Interviewer: The target is a winged helix-turn-helix domain-containing protein from Streptosporangium.

Target sequence: MMVEKTGRPAYLQIVDELRGQIRAGSLQPGAALPSTAQLCERFDVSASVVKAAISVLRTEGLVVGQQGKGVFVRQAPAEPSEPVAPEMASEILEQLTQMRHSLKQMGDRLSALEAAVFEERG

Starting nanobody, numbered sequentially along its chain: QVQLVESGGGLVQAGGSLRLSCAASGFTLSIGAMYWYRQAPGKEREWVAAIYFVTEGIEYADSVKGRFTISRDNAKNTVYLQMNSLKPEDTAVYYCYVFAGRGYWGQGTQVTVSA

Computed backbone of the complex, before any changes:
């Protein structure tokens, strides 16, 4: 019903509809999209058409896939204003610290190589 | 390397107009999307408008619909936001945000609308 037989490809019409729902607030940030099967039934199209539409929405930064859970409306890109839960924050900070340490070691090695190659003085 | 540079902000009286630019370098505005956001003093950053490059869609927040127009110039790799009928409530730092595999923010341009 929602897909018209026009010159505009079916998958783009589905993109238009879902994008409109996201901007109007019917699909809130963090909400799950209807399943592929539900979208196929709603728009009377194949799974490949639905997957193409979802791929466009993902490329536009409007949705994100979560393994085993489906496709969700992406949260608005905002600066962090609230910390995660304390236990989760501690685990995340430990992982980030390990990653930062590794990146710093690599950066120090690159800086030393650059100094040696270019013979620069402070 | 992706860089976004906003320009065109300034001081304008209520009812006036400004045209903001967001010039991109390091990639071509051909897939993904560009968004305009704004942040007023003491408030959270809010979405204003979007342009989607492949689908060619354009969307606006209800608060600016009919007053703001988003457009692009592919030759200059630039997106514009034409702001008409400006109100004091539109006073904010305006940011462009590009999603092309990941998100990138510009540095922002100040828009001040005096009563």
């Amino acid at each position: 019903m929602m897909v018209e037989k026009t010159g505009r490809p079916a998958y783009l019409q589905i993109v238009d509809e879902l994008r409109g729902q996201i901007r109007a607030g019917s699909l809130q940030p963090g909400a799950a999209l209807p399943s592929t099967a539900q979208l196929c039934e709603r728009f009377d199209v194949s799974a490949s058409v639905v997957k193409a539409a979802i791929s466009v929405l993902r490329t536009e930064g409007l949705v994100v896939g979560q393994q085993g859970k489906g496709v969700f409306v992406r949260q608005a890109p905002a600066e962090p204003s609230e910390p995660v839960a304390p236990e989760m924050a501690s685990e995340i900070l430990e992982q980030l610290t390990q990653m930062r340490h590794s990146l710093k070691q690599m950066g120090d090695r690159l800086s030393a190589l650059e100094a040696a190659v270019f013979e620069e003085r402070g | 390397q992706v860089q976004l540079v906003e320009s065109g902000g300034g001081l304008v009286q209520a009812g006036g107009s400004l045209r903001l630019s967001c010039a991109a370098s390091g990639f071509t505005l051909s897939i993904g999307a560009m968004y305009w956001y704004r942040q007023a003093p003491g408030k959270e950053r809010e979405w204003v408008a979007a342009i989607y490059f492949v689908t060619e869609g354009i969307e606006y927040a209800d608060s600016v619909k009919g007053r703001f127009t988003i457009s692009r110039d592919n030759a200059k790799n630039t997106v514009y936001l034409q702001m008409n009928s400006l109100k004091p409530e539109d006073t904010a730092v305006y940011y462009c945000y590009v999603f092309a595999g990941r998100g990138y923010w510009g540095q922002g341009t100040q828009v001040t609308v005096s009563a």

Designer: All structures and binding effects here are computed, not measured.

Interviewer: Does A50D/Y52P/F99Y in the nanobody favour or disfavour binding?

Designer: It disfavours predicted binding, leaving no reliable pose. In CDR2, A50 grazes target R23, while Y52 hydrogen-bonds to it and rests against target R19, E60 and L62. In CDR3, F99 covers target T59, E60, G61 and R74. Proline would remove Y52's ring and hydroxyl, though any of the substitutions could contribute.

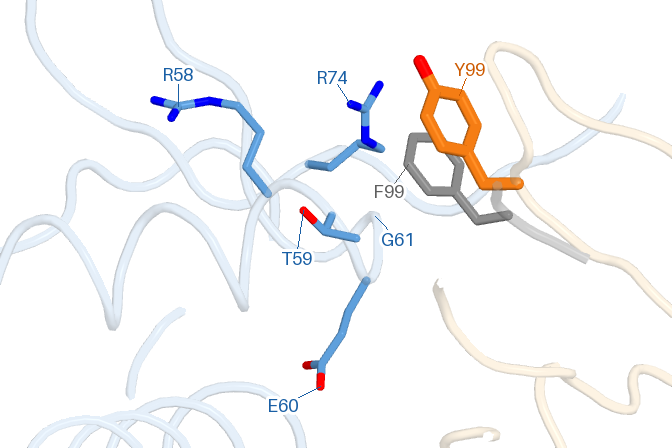
F99Y overlaid on the earlier pose near target T59, E60, G61 and R74, with the old side chain gray, the new orange and the target blue. Each close-up shows one of several predicted models, with close polar atoms joined by dashes; the text goes by what most predictions agree on, which may be fewer bonds.

Interviewer: I'm worried G32R/A33L/E59K might wreck binding. Should I be?

Designer: Yes, binding is predicted to worsen. CDR1's G32 and A33 lie against target E60, where larger side chains may not fit. Binder E59 forms a salt bridge with target R23, which lysine would probably repel.

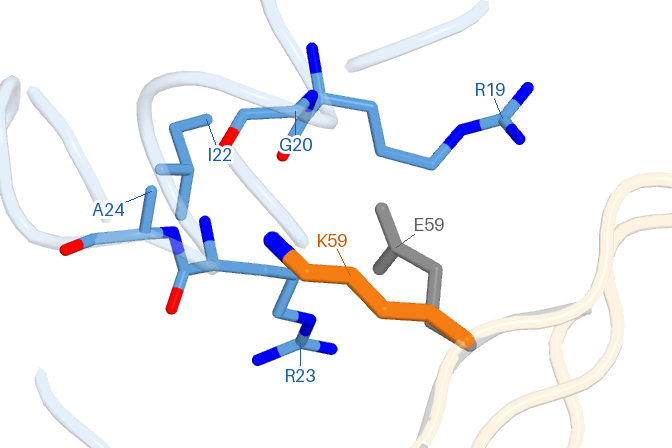
E59K overlaid on the earlier pose, by target R19 and R23.

Interviewer: Would A33N/T55E/F99L be expected to bind less well than the starting design?

Designer: Yes, weaker binding is predicted. CDR2's T55 touches target L12 and hydrogen-bonds to target R19 and E60, so glutamate would put one acid beside another. Binder A33 and F99 also meet that same E60, making the cause hard to separate.

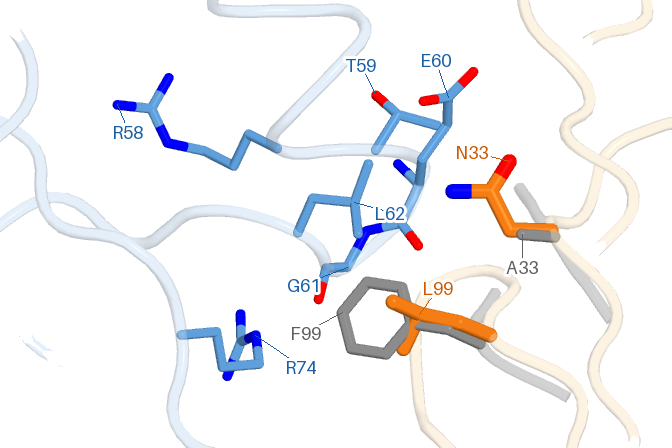
F99L and A33N overlaid on the earlier pose, by target T59, E60, G61 and R74.

Interviewer: Is M34L worse at binding than the starting design?

Designer: No, it is predicted to be better, and becomes the best design so far. Neither side chain at this CDR1 position keeps contact with the target. Target L62 now meets binder Y35 instead of Y52, and binder E59 loses its packing against target R23 but keeps the salt bridge. Leucine may adjust the nanobody's interior; the contacts don't explain the gain.

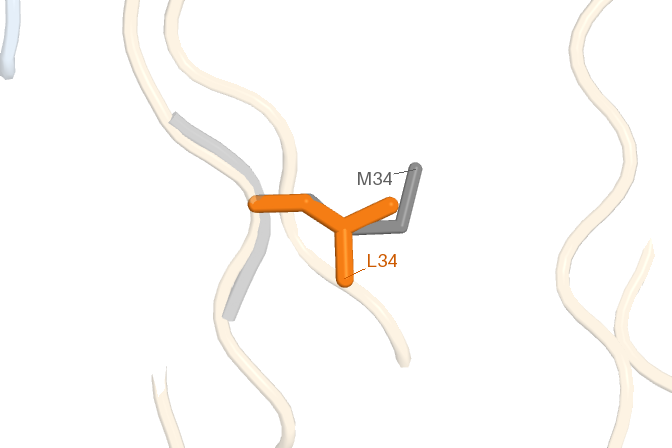
M34L with the old binder overlaid on the new pose, and no target residue near enough to draw.

Interviewer: With L34 carried forward, how does A50Y/F99Q affect binding?

Designer: It strongly disfavours predicted binding. Tyrosine may crowd target R23, which A50 only brushes, while glutamine gives up the aromatic surface lying over target T59 to G61.

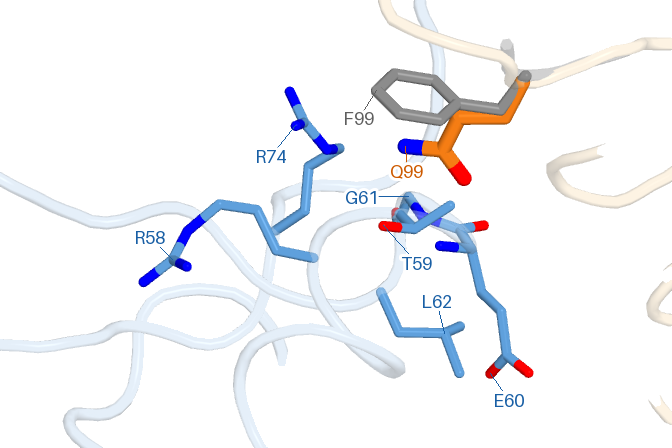
F99Q overlaid on the earlier pose, by target T59, E60, G61 and R74.

Interviewer: Should I worry about Y35R/T55G/F99Y?

Designer: Yes, binding is predicted to worsen greatly. CDR1's Y35 touches target R23 and L62 and hydrogen-bonds to the backbone of target E60. Arginine there could repel R23, and glycine removes T55's hydrogen-bonding hydroxyl. F99Y's share is unclear.

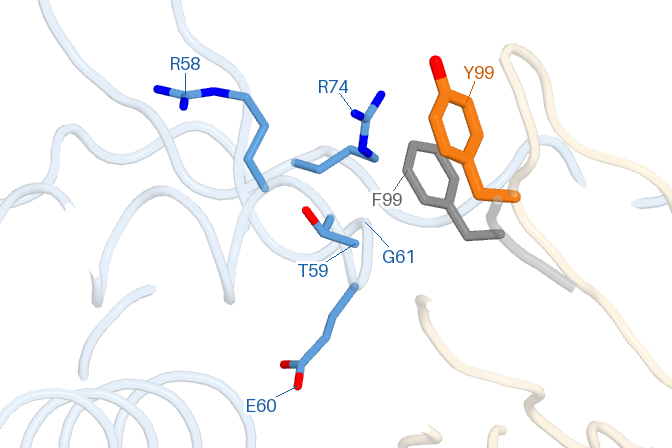
F99Y overlaid on the earlier pose, near target R58 to G61 and R74.

Interviewer: Would one expect Y35H/Y52E to bind less well than the best design so far?

Designer: Yes, much weaker binding is expected. Both tyrosines contact target R23 and E60. Histidine has a shorter reach, and glutamate replaces a broad ring with a charge that may suit the target's arginines but oppose its E60.

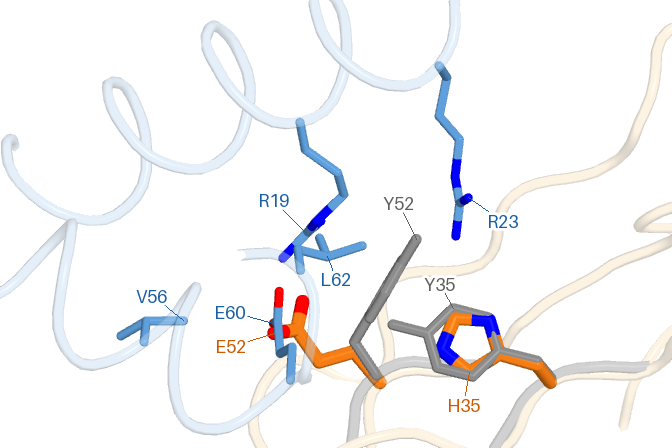
Y35H and Y52E overlaid on the earlier pose, by target R19, R23, E60 and L62.

Interviewer: Is E59Q alone worse at binding?

Designer: Yes, it is predicted to be worse, with no dependable pose. Binder E59 lies against target R19 and pairs with target R23. Glutamine keeps roughly the same shape without the charge, which suggests the salt bridge itself matters.

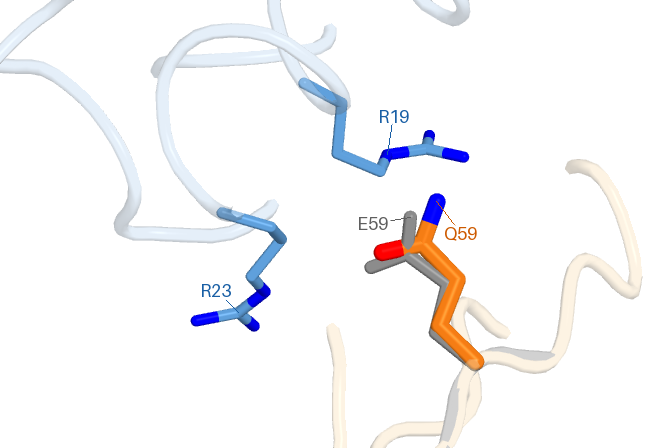
E59Q overlaid on the earlier pose, by target R19 and R23.

Interviewer: Comment on whether T55S/F99R favours or disfavours binding.

Designer: It strongly favours predicted binding, and both substitutions are kept. Serine retains the hydrogen bonds to target R19 and E60, gives up contact with target L12, and adds backbone hydrogen bonds with target R8 and E60. Binder V54 gains contact with target V56 and a backbone hydrogen bond with target E60, while target L62 returns from binder Y35 to Y52. Shedding threonine's methyl may let CDR2 settle closer. R99 touches target G61 but sits near the like-charged target R74. The contacts point toward serine, though neither substitution is isolated.

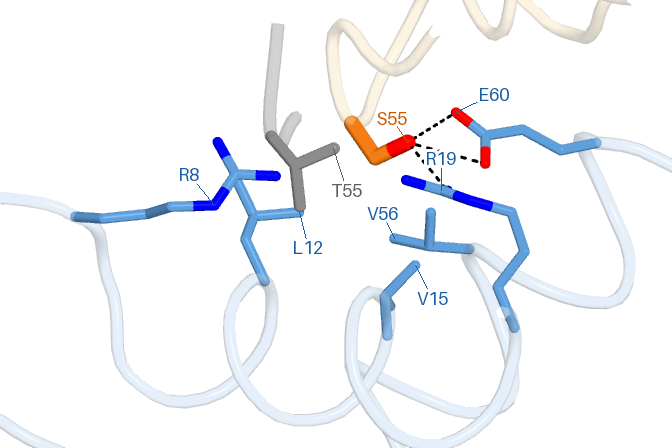
T55S with target R8, L12, R19, V56 and E60.

Interviewer: Might Y35N/A100E wreck binding on that design?

Designer: Yes, a large loss is predicted. Asparagine may be too short to reach the target E60 backbone as Y35 does. CDR3's A100 has no lasting target contact, so its part is unexplained.

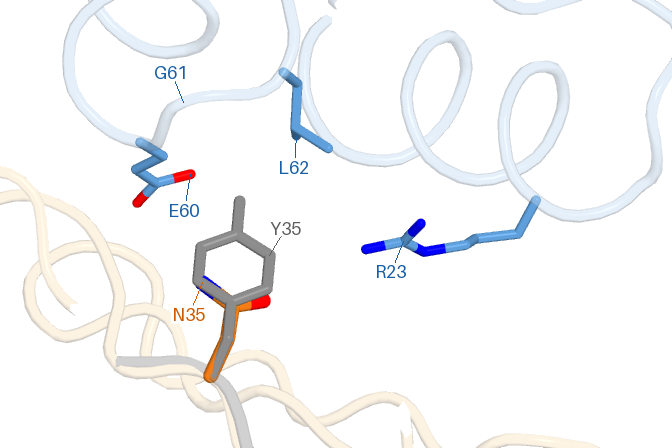
Y35N overlaid on the earlier pose, by target R23, E60 and L62.

Interviewer: Would G32H/Y35M/Y104H be expected to bind less well?

Designer: Yes, far weaker binding is predicted. Histidine adds bulk where G32 skims target T59 and E60, and methionine cannot make Y35's hydrogen bond. CDR3's Y104 has no steady partner on the target. This trial alone cannot separate them.

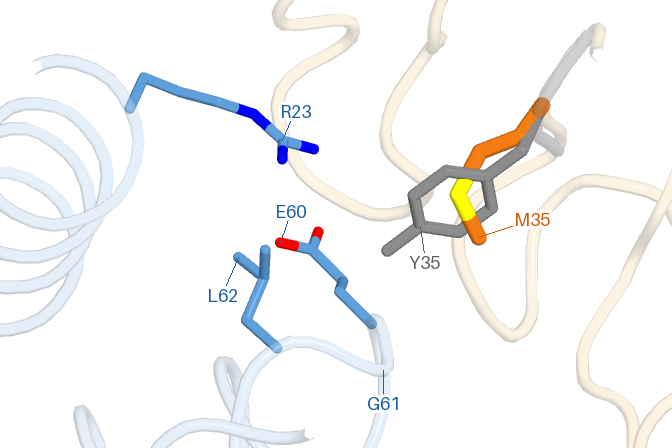
Y35M overlaid on the earlier pose, by target R23, E60 and L62.

Interviewer: Is G57S worse than the best design so far?

Designer: No, predicted binding is about equivalent, so glycine stays. G57 in CDR2 lightly touches target R19, whereas serine hydrogen-bonds to target R8. That bond may merely replace one with water.

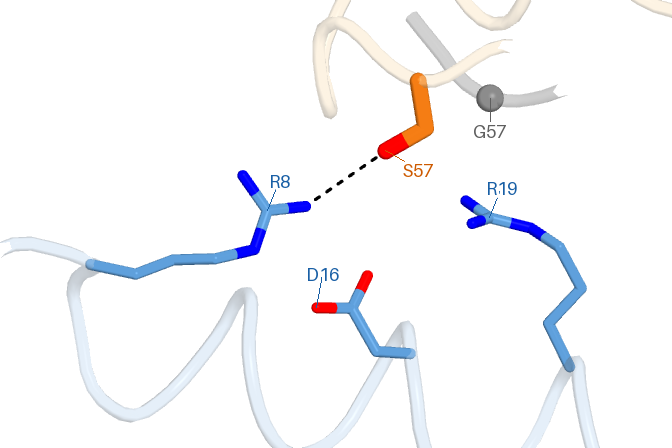
G57S with target R8, D16 and R19.

Interviewer: Does Y35M/G57A/Y104H favour or disfavour binding?

Designer: It favours predicted binding, and all three are carried forward. M35 loses the hydrogen bond to target E60 and only grazes target L62, so that bond is dispensable here. A57 brushes target R19 as glycine did, and H104 makes no steady contact. Framework R45 gains packing against target P80, while binder E59 loses packing against target R23. These shifts don't clearly explain the improvement.

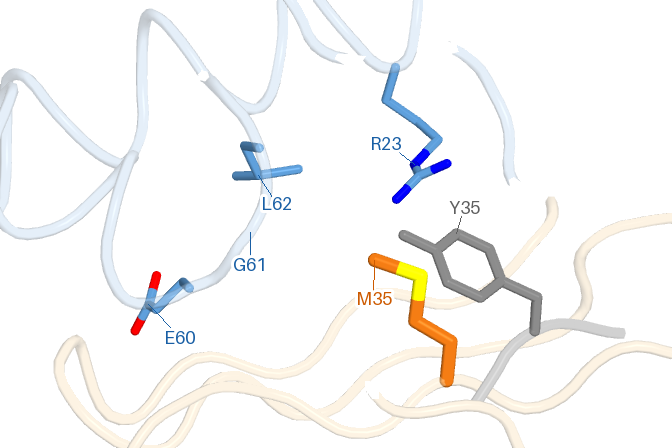
Y35M with target R23, E60, G61 and L62.

Interviewer: Should I worry about adding G32H by itself?

Designer: Yes, binding is predicted to worsen sharply, with no reliable pose. There may be no room for a ring beside target T59 and E60, or CDR1 may need glycine's backbone freedom. This could also account for the loss with G32H/Y35M/Y104H.

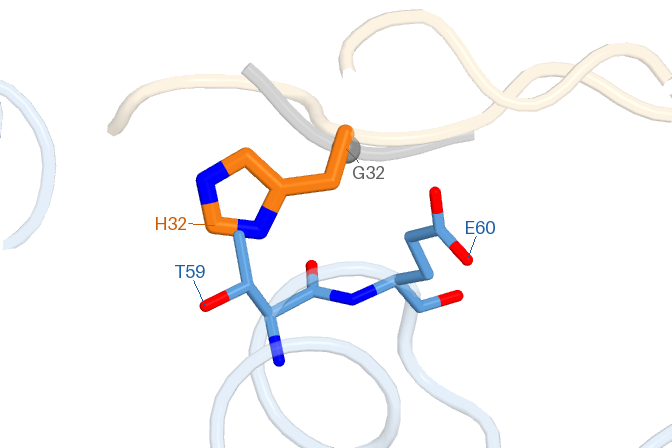
G32H overlaid on the earlier pose, by target T59 and E60.

Interviewer: Would one expect E56A/R99Q to bind less well?

Designer: Yes, much weaker binding is expected. Binder R99 now lies against target R74 despite their shared charge, as flat arginine groups can. Glutamine may lose that packing. CDR2's E56 has no steady target contact, but an indirect role remains possible.

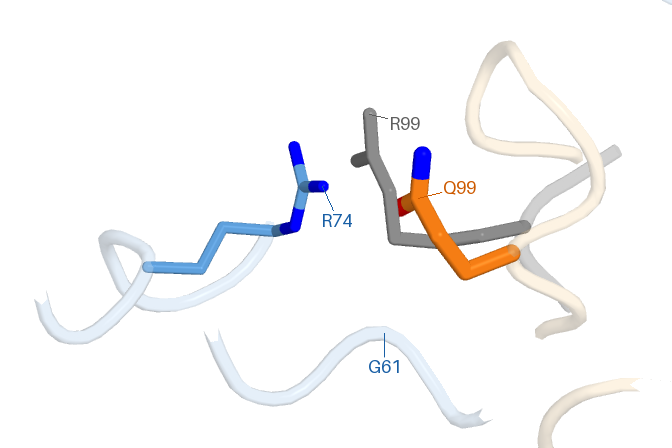
R99Q overlaid on the earlier pose, by target G61 and R74.

Interviewer: Is I31W/A100R worse at binding?

Designer: Yes, it is predicted to be far worse. CDR1's I31 hardly reaches target T59, and A100 holds no target contact. Extra bulk might disturb the loops, but the contacts offer little explanation.

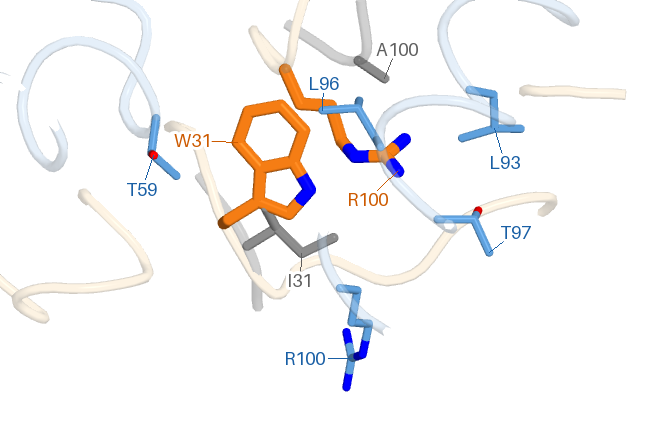
I31W and A100R overlaid on the earlier pose, by target T59, L93, L96, T97 and R100.

Interviewer: What does Y52D/A57V do to binding?

Designer: It strongly disfavours predicted binding. Aspartate would give up Y52's packing against target R19, E60 and L62 and bring negative charge toward that glutamate. Valine may also crowd target R19, where glycine, serine and alanine are accommodated.

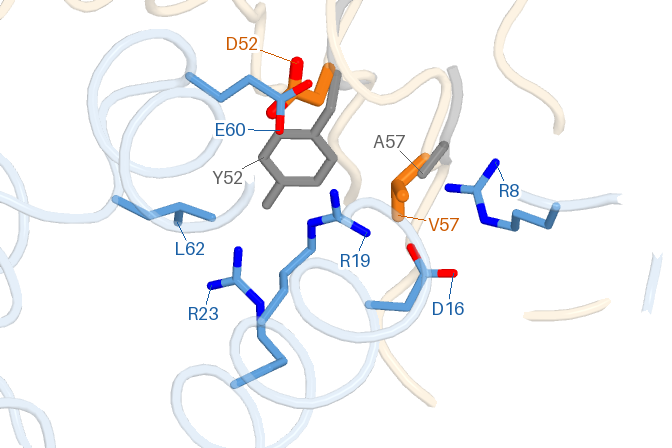
Y52D and A57V overlaid on the earlier pose, by target R19, R23, E60 and L62.

Interviewer: I'm worried about M35L/Y52K/S55E. Should I be?

Designer: Yes, predicted binding falls steeply. Lysine puts positive charge near target R19 and R23, while glutamate replaces the small serine bonded to target E60. Either could disrupt CDR2's fit. M35 scarcely meets target L62, so leucine's effect is unclear.

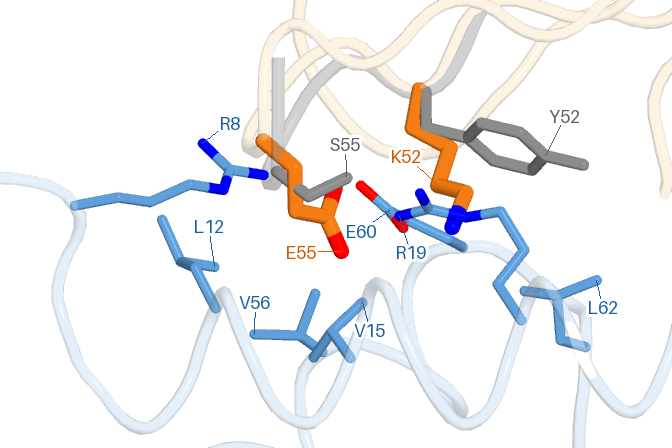
Y52K and S55E overlaid on the earlier pose, by target R8, R19, E60 and L62.

Interviewer: Is G32R/V54N/R102V expected to bind less well than the best design so far?

Designer: Yes, far weaker binding is predicted. Arginine again enlarges binder position 32, and asparagine puts a polar group where V54 meets the hydrophobic target V56. CDR3's R102 has no steady target contact to lose.

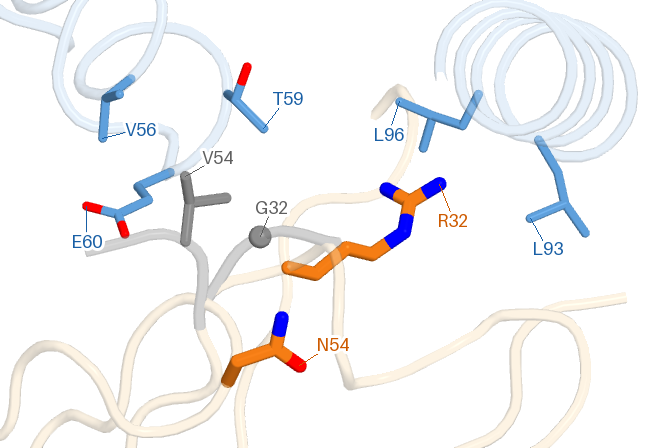
V54N and G32R overlaid on the earlier pose, by target V56, T59 and E60.

Interviewer: Which design is best overall?

Designer: The one carrying M34L/Y35M/T55S/G57A/F99R/Y104H. It is predicted to bind far better than the start, with moderate confidence in its modelled interface.

Final sequence: QVQLVESGGGLVQAGGSLRLSCAASGFTLSIGALMWYRQAPGKEREWVAAIYFVSEAIEYADSVKGRFTISRDNAKNTVYLQMNSLKPEDTAVYYCYVRAGRGHWGQGTQVTVSA

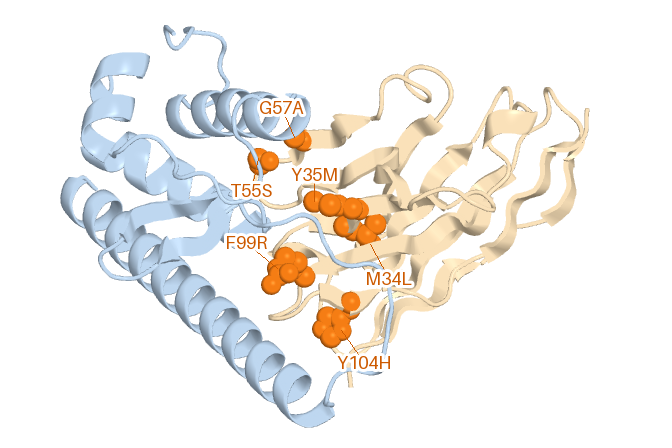
The final complex, with the target pale blue, the binder pale orange and side chains that differ from the start as orange spheres.

Interviewer: What does this target want from a binder?

Designer: The predictions favour a CDR2 fitted to target R19, R23 and E60: tyrosine at binder position 52 for packing and hydrogen bonding, hydrophobic valine at 54, a small hydroxyl side chain at 55, a small residue at 57 and an acid at 59. They also favour glycine at 32 and leucine at 34. M35, R99 and H104 belong to improved combinations, without individual proof. In the framework, which these trials leave unchanged, W47 meets target R23, while Y37, R45 and W105 join CDR3's Y97 along the target's P77 to P80 loop.

The clearest things to avoid are bulk at binder position 32 and loss of the negative charge at 59. Replacing Y52, enlarging A33, or placing glutamate at 55 or glutamine at 99 also accompanies weaker predicted binding, though that evidence comes only from combined substitutions.